Student: The target is a DUF1801 domain-containing protein from Desulfotomaculum sp., and the binder is a nanobody. Numbering simply runs along each chain, not by an antibody scheme.
Target sequence: MYTKLIIDTLETLNTFDQIVVQIDQISSELRGRYMIFKARVLLLDGTNLRIYRAWKDGLEVVYNYYWLDQNNQLIIGWDNSHEVKGISTSPHHKHMGKQNIRVASDEITLANILNVIRDKILKS
Starting nanobody: QVQLVESGGGLVQSGDSLRLSCTASGRTSLIDLMGWYRQAPGKRRELVADISRDGDTNYADSVKGRFTISRDNTKDTVYLQMNSLKPEDTAVYYCNAFVLVEDVDYWGKGTQVTVSS

Predicted starting complex, target first:
């Protein structure tokens, strides 16, 4: 079990305790050389963040961070799971709104994504 | 959207060899890991061996040195060479394919392997 990668993820979430109310539905699994981590993060404004991270040999290969409203509809989704034409940061991109419009994203770490979410929650 | 078809099971004697094959069809380019699980009556399904797209292999301790998993990337097929079979290897053997980005397992219907003494 590669617990360091999971601990680092949880520690990052804990640095955002201004907006993180609860972390639940936590799971991890080793599949061959892949370490897979999933969690749900309940946020201060009643929205939630769904986390999926996967590493191969300690290197991140997949991330999905989906920020959902209280009805589980997408606000912003960040992922690197496929190439997206016309986006300079591909395969890194984000999904905007209910129409799933894909745009460029430089917000490729969990900490950066949490900064974006925190700013939007605290500005409102 | 991935289908798996196993072949090669049967009845053999202790000490014999057997080769299983599993061919994937559908959206096979998404598959990250293929492998074999087995389930004996009254027991939980357990990993036997798996192989990544890059050829990295993993084996259960109980089969190390006796079983070899391999992959033919041109045919989307994995093979399990089972040597020095023991009665304890008797089980239904299931092919598995794992797609990391979907977090989904696909399973074959299984093939019976029976090892008599």
């Amino acid at each position: 079990m590669y617990t360091k990668l999971i601990i680092d993820t949880l520690e990052t979430l804990n640095t955002f305790d201004q907006i993180v109310v609860q972390i639940d539905q936590i799971s991890s699994e080793l599949r061959g050389r892949y370490m897979i981590f999933k969690a749900r993060v309940l946020l201060l404004d009643g929205t939630n963040l769904r986390i999926y991270r996967a590493w191969k040999d300690g290197l991140e290969v997949v991330y999905n961070y989906y920020w959902l409203d209280q009805n589980n509809q997408l606000i912003i989704g960040w992922d690197n799971s496929h190439e997206v034409k016309g986006i300079s940061t591909s395969p890194h991109h984000k999904h905007m709104g209910k129409q799933n419009i894909r745009v460029a994203s430089d917000e490729i770490t969990l900490a950066n994504i949490l900064n974006v979410i925190r700013d939007k929650i605290l500005k409102s | 959207q991935v289908q798996l078809v196993e072949s090669g099971g049967g009845l053999v004697q202790s000490g014999d060899s057997l080769r299983l094959s599993c061919t994937a069809s559908g959206r096979t380019s998404l598959i990250d890991l293929m492998g074999w699980y087995r389930q004996a009556p009254g027991k939980r399904r357990e990993l036997v061996a798996d192989i990544s797209r890059d050829g990295d292999t993993n084996y259960a301790d109980s089969v190390k040195g006796r079983f070899t998993i391999s992959r033919d990337n041109t045919k989307d097929t994995v093979y399990l060479q089972m040597n020095s079979l023991k009665p304890e290897d008797t089980a239904v053997y299931y092919c598995n394919a794992f797609v990391l980005v979907e977090d989904v397992d696909y399973w074959g219907k299984g093939t019976q392997v029976t090892v008599s003494s």
How does this starting design sit on the target?

Tutor: Both the structures and the outcomes here are computed, so every statement about binding is a prediction, not a laboratory result. The nanobody's three loops cover a patch of target strands that mixes positive charge with nonpolar surface. In CDR3, the binder's Phe98 rests on the target's Arg31 and Ile36. Leu100 sits among the target's Tyr34, Ile36, Ala54 and Val62, while its backbone hydrogen-bonds to the target's Tyr52. Val101 touches the target's Val62 and Ser81. Around this core, binder acids pair with target bases: Asp54 with Lys56, Asp56 with Arg33, Asp103 with Lys38, and Asp105 with Arg31. The binder's Asp32, in CDR1, lies against the target's Tyr34.

Student: The first candidate pairs two mutations, Leu33 to Phe in CDR1 and Leu100 to Val in CDR3. How does it fare?

Tutor: It is predicted to weaken binding, so the starting design remains the running best. Leu33 only grazes the target's Arg31 and Gly32, whereas Leu100 is well buried against the nonpolar patch. With both changed, the model no longer settles on a reliable placement, so there are no new contacts to compare. A bulkier ring at 33 or a smaller side chain at 100 could be responsible; the pair cannot say which.

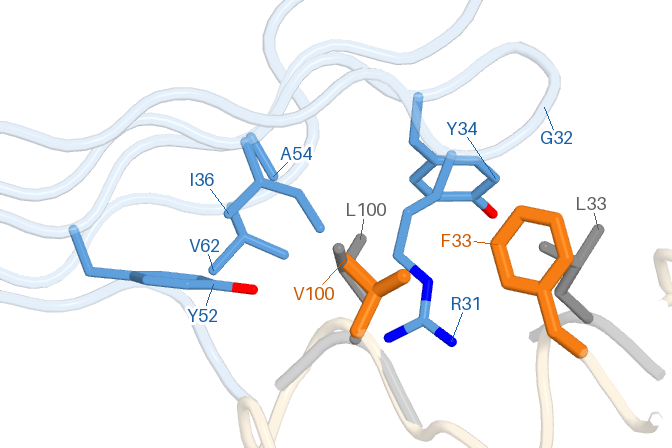
Leu33 to Phe and Leu100 to Val, with old side chains in gray, new ones in orange and target residues in blue, including Arg31, Tyr34, Ala54 and Val62. Dashes in these pictures mark polar contacts in a single prediction; the text counts only contacts that most of the models share.

Student: Next, from the starting design, comes a single mutation in CDR3: Phe98 to Trp. What happens?

Tutor: This candidate is predicted to strengthen binding and becomes the running best. Phe98 touches the target's Arg31 and Ile36; Trp98 keeps both and adds the target's Tyr34. The likely reason is the larger aromatic surface, which suits a spot flanked by a cation, an aromatic ring and an aliphatic side chain. The gain outweighs small losses elsewhere, as the binder's Asp32 loses its contact with Tyr34 and Leu100 its contact with Ile36.

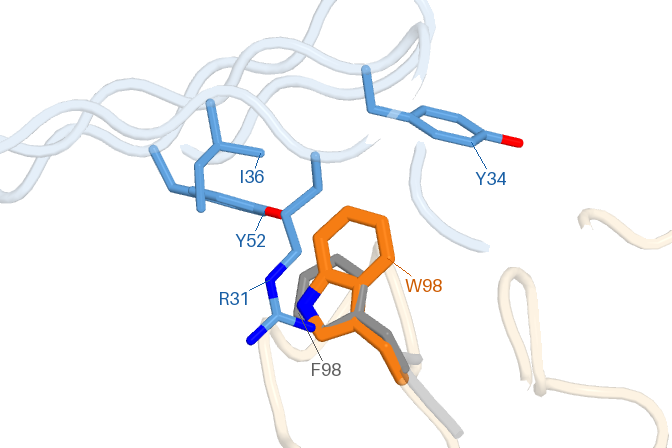
Phe98 to Trp, shown with the target's Arg31, Tyr34, Ile36 and Tyr52.

Student: With Trp98 in place, the next candidate combines Asp32 to Tyr in CDR1 with Asp103 to Ser in CDR3. Does that help?

Tutor: No, it is predicted to weaken binding by a large margin, and the running best stands. Asp103 pairs with the target's Lys38 and rests on Tyr52, although the target's Glu29, another acid, is nearby. Serine has no charge to offer Lys38, which probably costs something. Asp32 has only a light contact with the target's Tyr34. The model finds no dependable placement for the double mutant, so the two effects stay entangled.

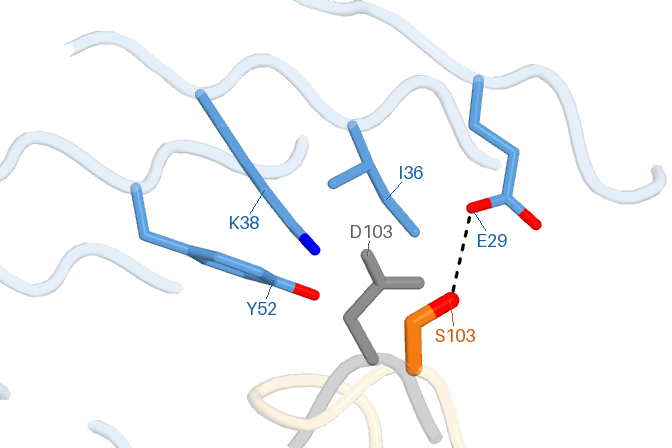
Asp103 to Ser, shown with the target's Glu29, Ile36, Lys38 and Tyr52.

Student: Now Leu100 to Phe, alone, in the middle of CDR3. Is a bigger nonpolar group welcome there?

Tutor: It is predicted to weaken binding strongly, so Leu100 stays. Leucine fits against the target's Tyr34, Ala54 and Val62, with its backbone bonded to Tyr52. Phenylalanine is also nonpolar, but the reliable placement is gone. Since this is a single mutation, the effect belongs to position 100, and the ring's size is the probable problem.

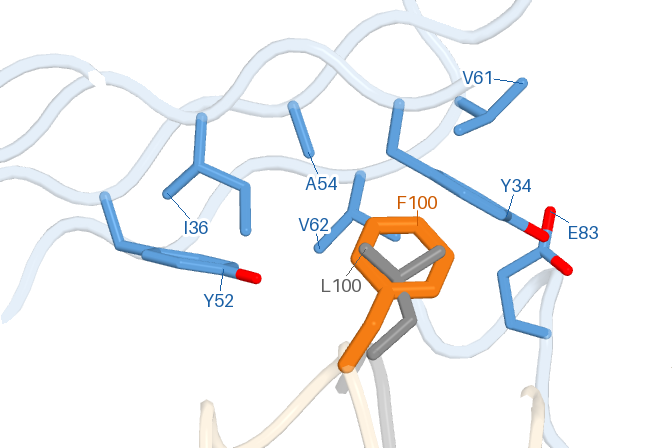
Leu100 to Phe, shown with the target's Tyr34, Ile36, Tyr52, Ala54 and Val62 among others.

Student: The next candidate changes Asp32 to Leu and Leu100 to Lys together. What is the result?

Tutor: Another large predicted weakening, and the running best is unchanged. The mutation at 100 swaps a nonpolar side chain for a charged one where the target offers Tyr34, Ala54 and Val62, and this surface also carries several basic residues. Lysine is therefore a doubtful match. Leu32 may contribute too, but with no trustworthy pose the shares cannot be divided.

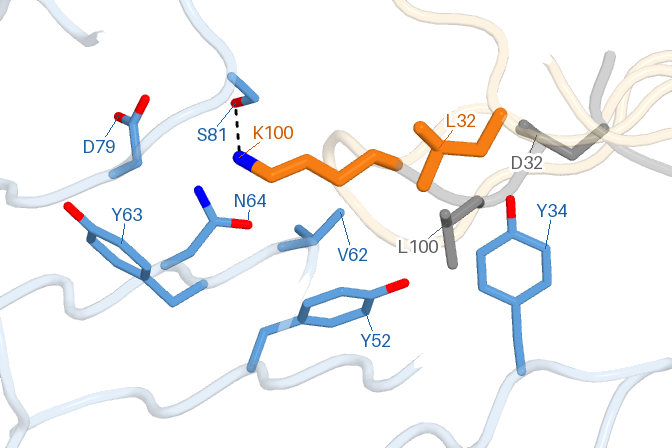
Asp32 to Leu and Leu100 to Lys, shown with target residues including Tyr34, Tyr52, Val62 and Asp79.

Student: What about removing the side chain, with Leu100 to Gly on its own?

Tutor: That too is predicted to weaken binding greatly, and Leu100 is kept. Glycine has no side chain to replace leucine's contacts with the target's Tyr34, Ala54 and Val62. It can also make the loop more flexible, though the model gives no reliable pose from which to judge that. The simplest inference is that this position needs some nonpolar bulk.

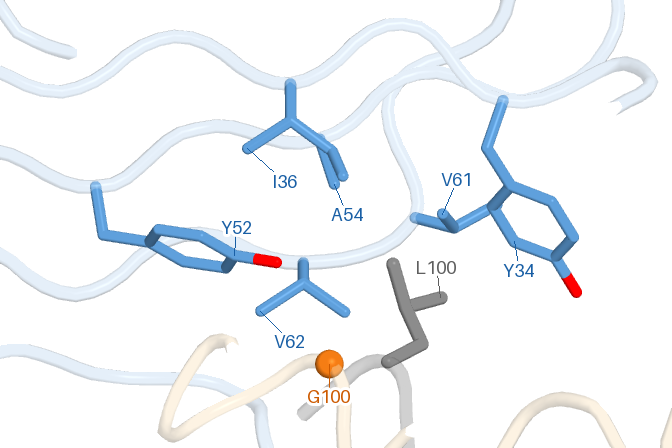
Leu100 to Gly, shown with the target's Tyr34, Ile36, Tyr52, Ala54, Val61 and Val62.

Student: The following candidate has Leu33 to Ile in CDR1 and Asp105 to Ser in CDR3. Where does it land?

Tutor: It is predicted to weaken binding, plainly but less severely than the last few, and is not carried forward. Leu33 touches the target's Arg31 and Tyr34; Ile33 keeps only Tyr34. At 105, the salt bridge with the target's Arg31 becomes a hydrogen bond. Losing a charge pair with an arginine is a plausible cost, but the lost contact at 33 could matter as well.

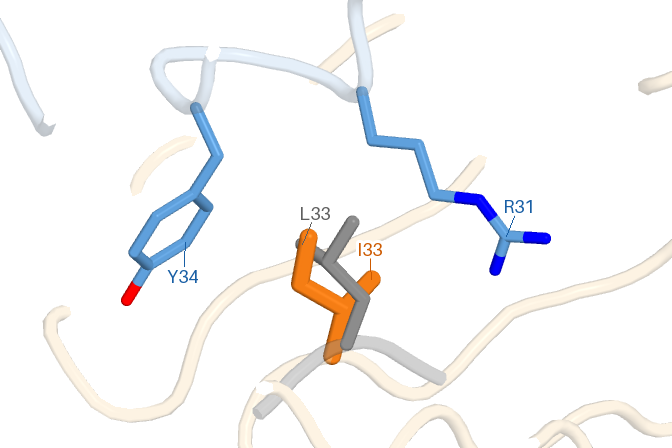
Leu33 to Ile, shown with the target's Arg31 and Tyr34.

Student: Next are Asp54 to Lys in CDR2 and Val101 to Leu in CDR3, again as a pair. How do they do?

Tutor: Binding is predicted to weaken sharply, leaving the running best as it was. Asp54 forms a salt bridge with the target's Lys56, so a lysine there would set like charges near each other. That is a likely source of trouble. Val101 rests on the target's Ser81, and the effect of enlarging it is hidden because the pair yields no dependable placement.

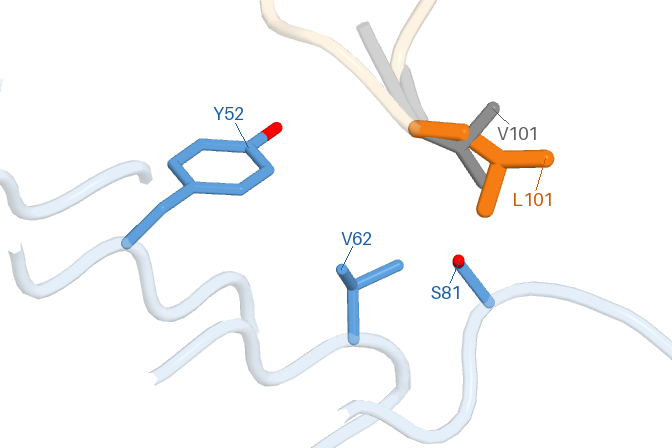
Val101 to Leu, shown with the target's Tyr52, Val62 and Ser81.

Student: The next candidate joins Ser52 to Asp in CDR2 with Leu100 to Val in CDR3. We have met that second mutation before. What now?

Tutor: This one is predicted to strengthen binding, and both mutations enter the running best. Ser52 has no steady contact with the target, while Asp52 forms a salt bridge with the target's Lys56, joining Asp54. Val100 gives up the contact with Ala54 but keeps Tyr34, Val62 and the backbone bond to Tyr52, and the neighboring Val101 now reaches Val62. The added charge pair is a reasonable explanation, though the pair does not show whether valine helps or is merely tolerated. Its earlier appearance came with Phe33 and without Trp98.

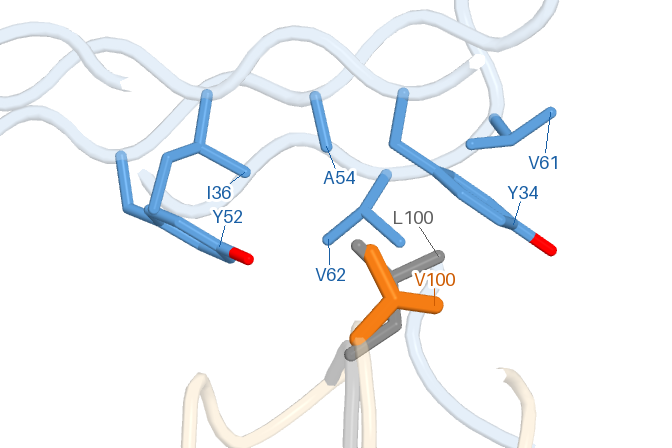
Leu100 to Val, shown with the target's Tyr34, Ile36, Tyr52, Ala54, Val61 and Val62.

Student: Then Asp56 to Glu in CDR2, the same charge on a longer side chain. Any difference?

Tutor: Essentially none: predicted binding is about the same, and Asp56 stays in the running best. Both acids touch the target's Arg33 and form a salt bridge with it. The unchanged contacts fit the unchanged outcome, suggesting that the extra length brings no advantage.

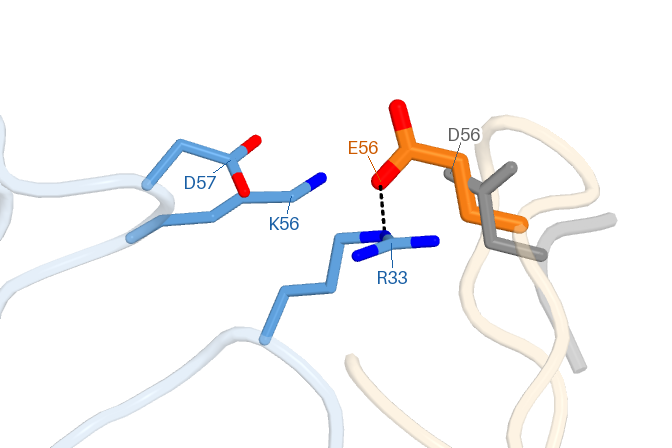
Asp56 to Glu, shown with the target's Arg33, Lys56 and Asp57.

Student: Returning to position 54, this candidate has Asp54 to Tyr alone. What does the aromatic ring do?

Tutor: It is predicted to weaken binding, so the acid is retained. Tyr54 still rests on the target's Lys56, but the salt bridge from this position is gone. The binder's Asp56 picks up a salt bridge with that lysine, evidently without making up the difference. Charge seems to serve better here than aromatic contact.

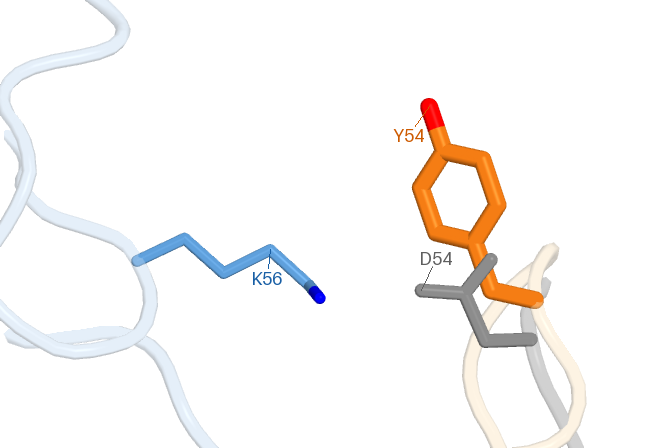
Asp54 to Tyr, shown with the target's Lys56.

Student: Now two acids change at once: Asp32 to Ser in CDR1 and Asp56 to Asn in CDR2. Is that a loss of useful charge?

Tutor: The pair is predicted to strengthen binding, and both mutations are carried forward. Ser32 keeps the contact with the target's Tyr34. Asn56 stays against the target's Arg33, with a hydrogen bond replacing the salt bridge. The binder's framework Tyr37 also gains a hydrogen bond to the target's Arg31. Small polar groups seem sufficient at these two places, but the contacts do not fully explain the gain or show which mutation earns it.

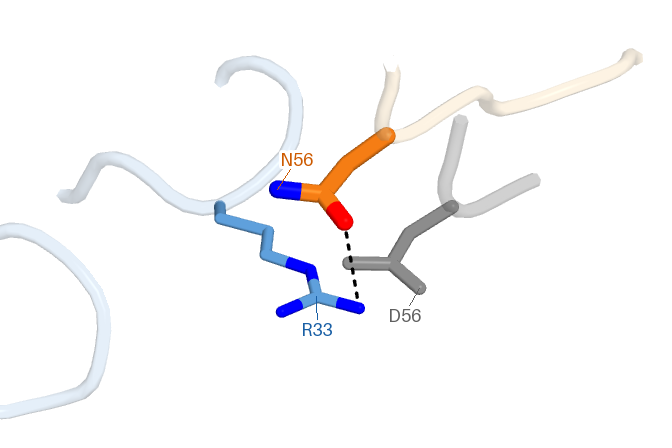
Asp56 to Asn, shown with the target's Arg33.

Student: The next candidate puts a polar group at the center of CDR3, Val100 to Asn. It might find a new partner, so what is predicted?

Tutor: It is predicted to weaken binding by a wide margin, and Val100 remains. Asn100 does find a partner: its side chain adds a hydrogen bond to the target's Tyr52, while the contacts with Tyr34 and Val62 and the backbone bond persist. Elsewhere, the binder's Asp103 loses its packing against the target's Lys38. A likely further cost is placing a polar amide against a largely nonpolar surface. One extra hydrogen bond does not ensure a better design.

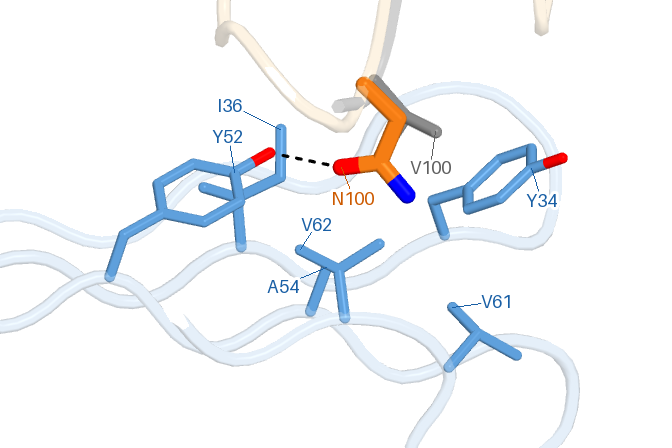
Val100 to Asn, shown with the target's Tyr34, Ile36, Tyr52, Ala54, Val61 and Val62.

Student: Next come Ser32 to Leu and Val100 to Tyr together. Can larger side chains fill the site better?

Tutor: Predicted binding weakens greatly, and the running best holds. Ser32 and Val100 both contact the target's Tyr34, and Val100 also meets Val62. With the larger pair, the confident placement disappears. Tyrosine at 100 is probably too bulky, in line with phenylalanine there, but Leu32 may share the blame.

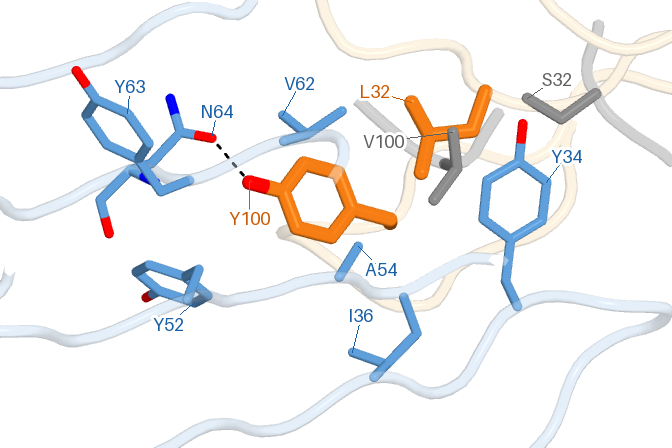
Ser32 to Leu and Val100 to Tyr, shown with target residues including Tyr34, Ile36, Ala54 and Val62.

Student: What about Asp54 to Trp, a still larger aromatic group in CDR2?

Tutor: It is predicted to weaken binding strongly, so Asp54 is kept. Trp54 lies against the target's Lys56 but cannot form the salt bridge, and the binder's neighboring Asp52 loses its own bridge to the same lysine. Two charge pairs vanish, a plausible reason for the large drop.

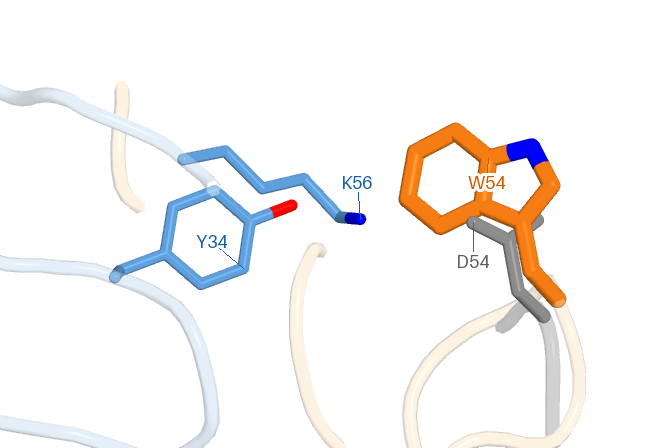
Asp54 to Trp, shown with the target's Tyr34 and Lys56.

Student: And Ser32 to Ile, alone in CDR1?

Tutor: This candidate is also predicted to weaken binding by a large amount, and Ser32 stays. Serine makes a modest contact with the target's Tyr34; with isoleucine, the model loses its reliable placement. Here the mutation stands alone, so position 32 itself is sensitive. A bulkier, nonpolar side chain appears not to suit it.

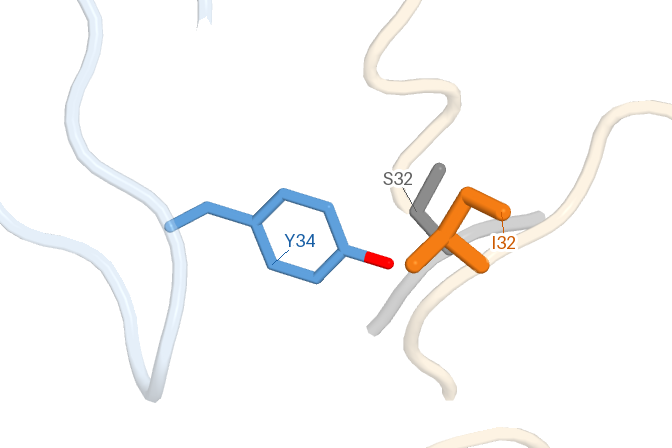
Ser32 to Ile, shown with the target's Tyr34.

Student: Which design is the overall best, then, and how does it differ from the start?

Tutor: It is the running best that carries Asp32 to Ser, Ser52 to Asp, Asp56 to Asn, Phe98 to Trp and Leu100 to Val. It is predicted to bind far better than the starting design, with a confidently modelled interface.
Final nanobody: QVQLVESGGGLVQSGDSLRLSCTASGRTSLISLMGWYRQAPGKRRELVADIDRDGNTNYADSVKGRFTISRDNTKDTVYLQMNSLKPEDTAVYYCNAWVVVEDVDYWGKGTQVTVSS

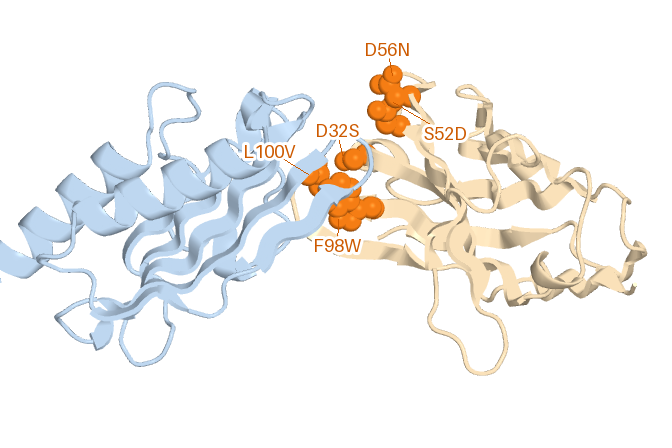
The whole final complex, with the target in pale blue, the binder in pale orange and the side chains that differ from the start as orange spheres.

Student: What does this target want from a binder?

Tutor: The predictions favor a nonpolar CDR3 center framed by well-placed acids. At 98, they favor tryptophan over phenylalanine, spread over the target's Arg31, Tyr34 and Ile36. At 100, they favor a compact aliphatic side chain: leucine and valine both appear in running bests, while glycine, phenylalanine and asparagine each fail alone, and lysine and tyrosine fail in pairs.

For charge, keep Asp54 facing the target's Lys56; tyrosine and tryptophan there are both predicted to be worse, and lysine fails alongside another mutation. Asp52 adds a second partner for that lysine, though its benefit is seen only together with Val100. Asp103 to the target's Lys38 and Asp105 to its Arg31 also look worth keeping, but each was replaced only in a pair.

Not every acid is essential. At 56, aspartate and glutamate perform alike, and asparagine works in a favorable pair while still bonding to the target's Arg33. At 32, small and polar is the safer choice: serine is accepted, isoleucine fails alone, and leucine and tyrosine fail in company. Leu33 and Val101 are best left alone for now, since their replacements were never isolated. Above all, avoid bulk or polarity at 100, and do not trade the acid at 54 for an aromatic ring.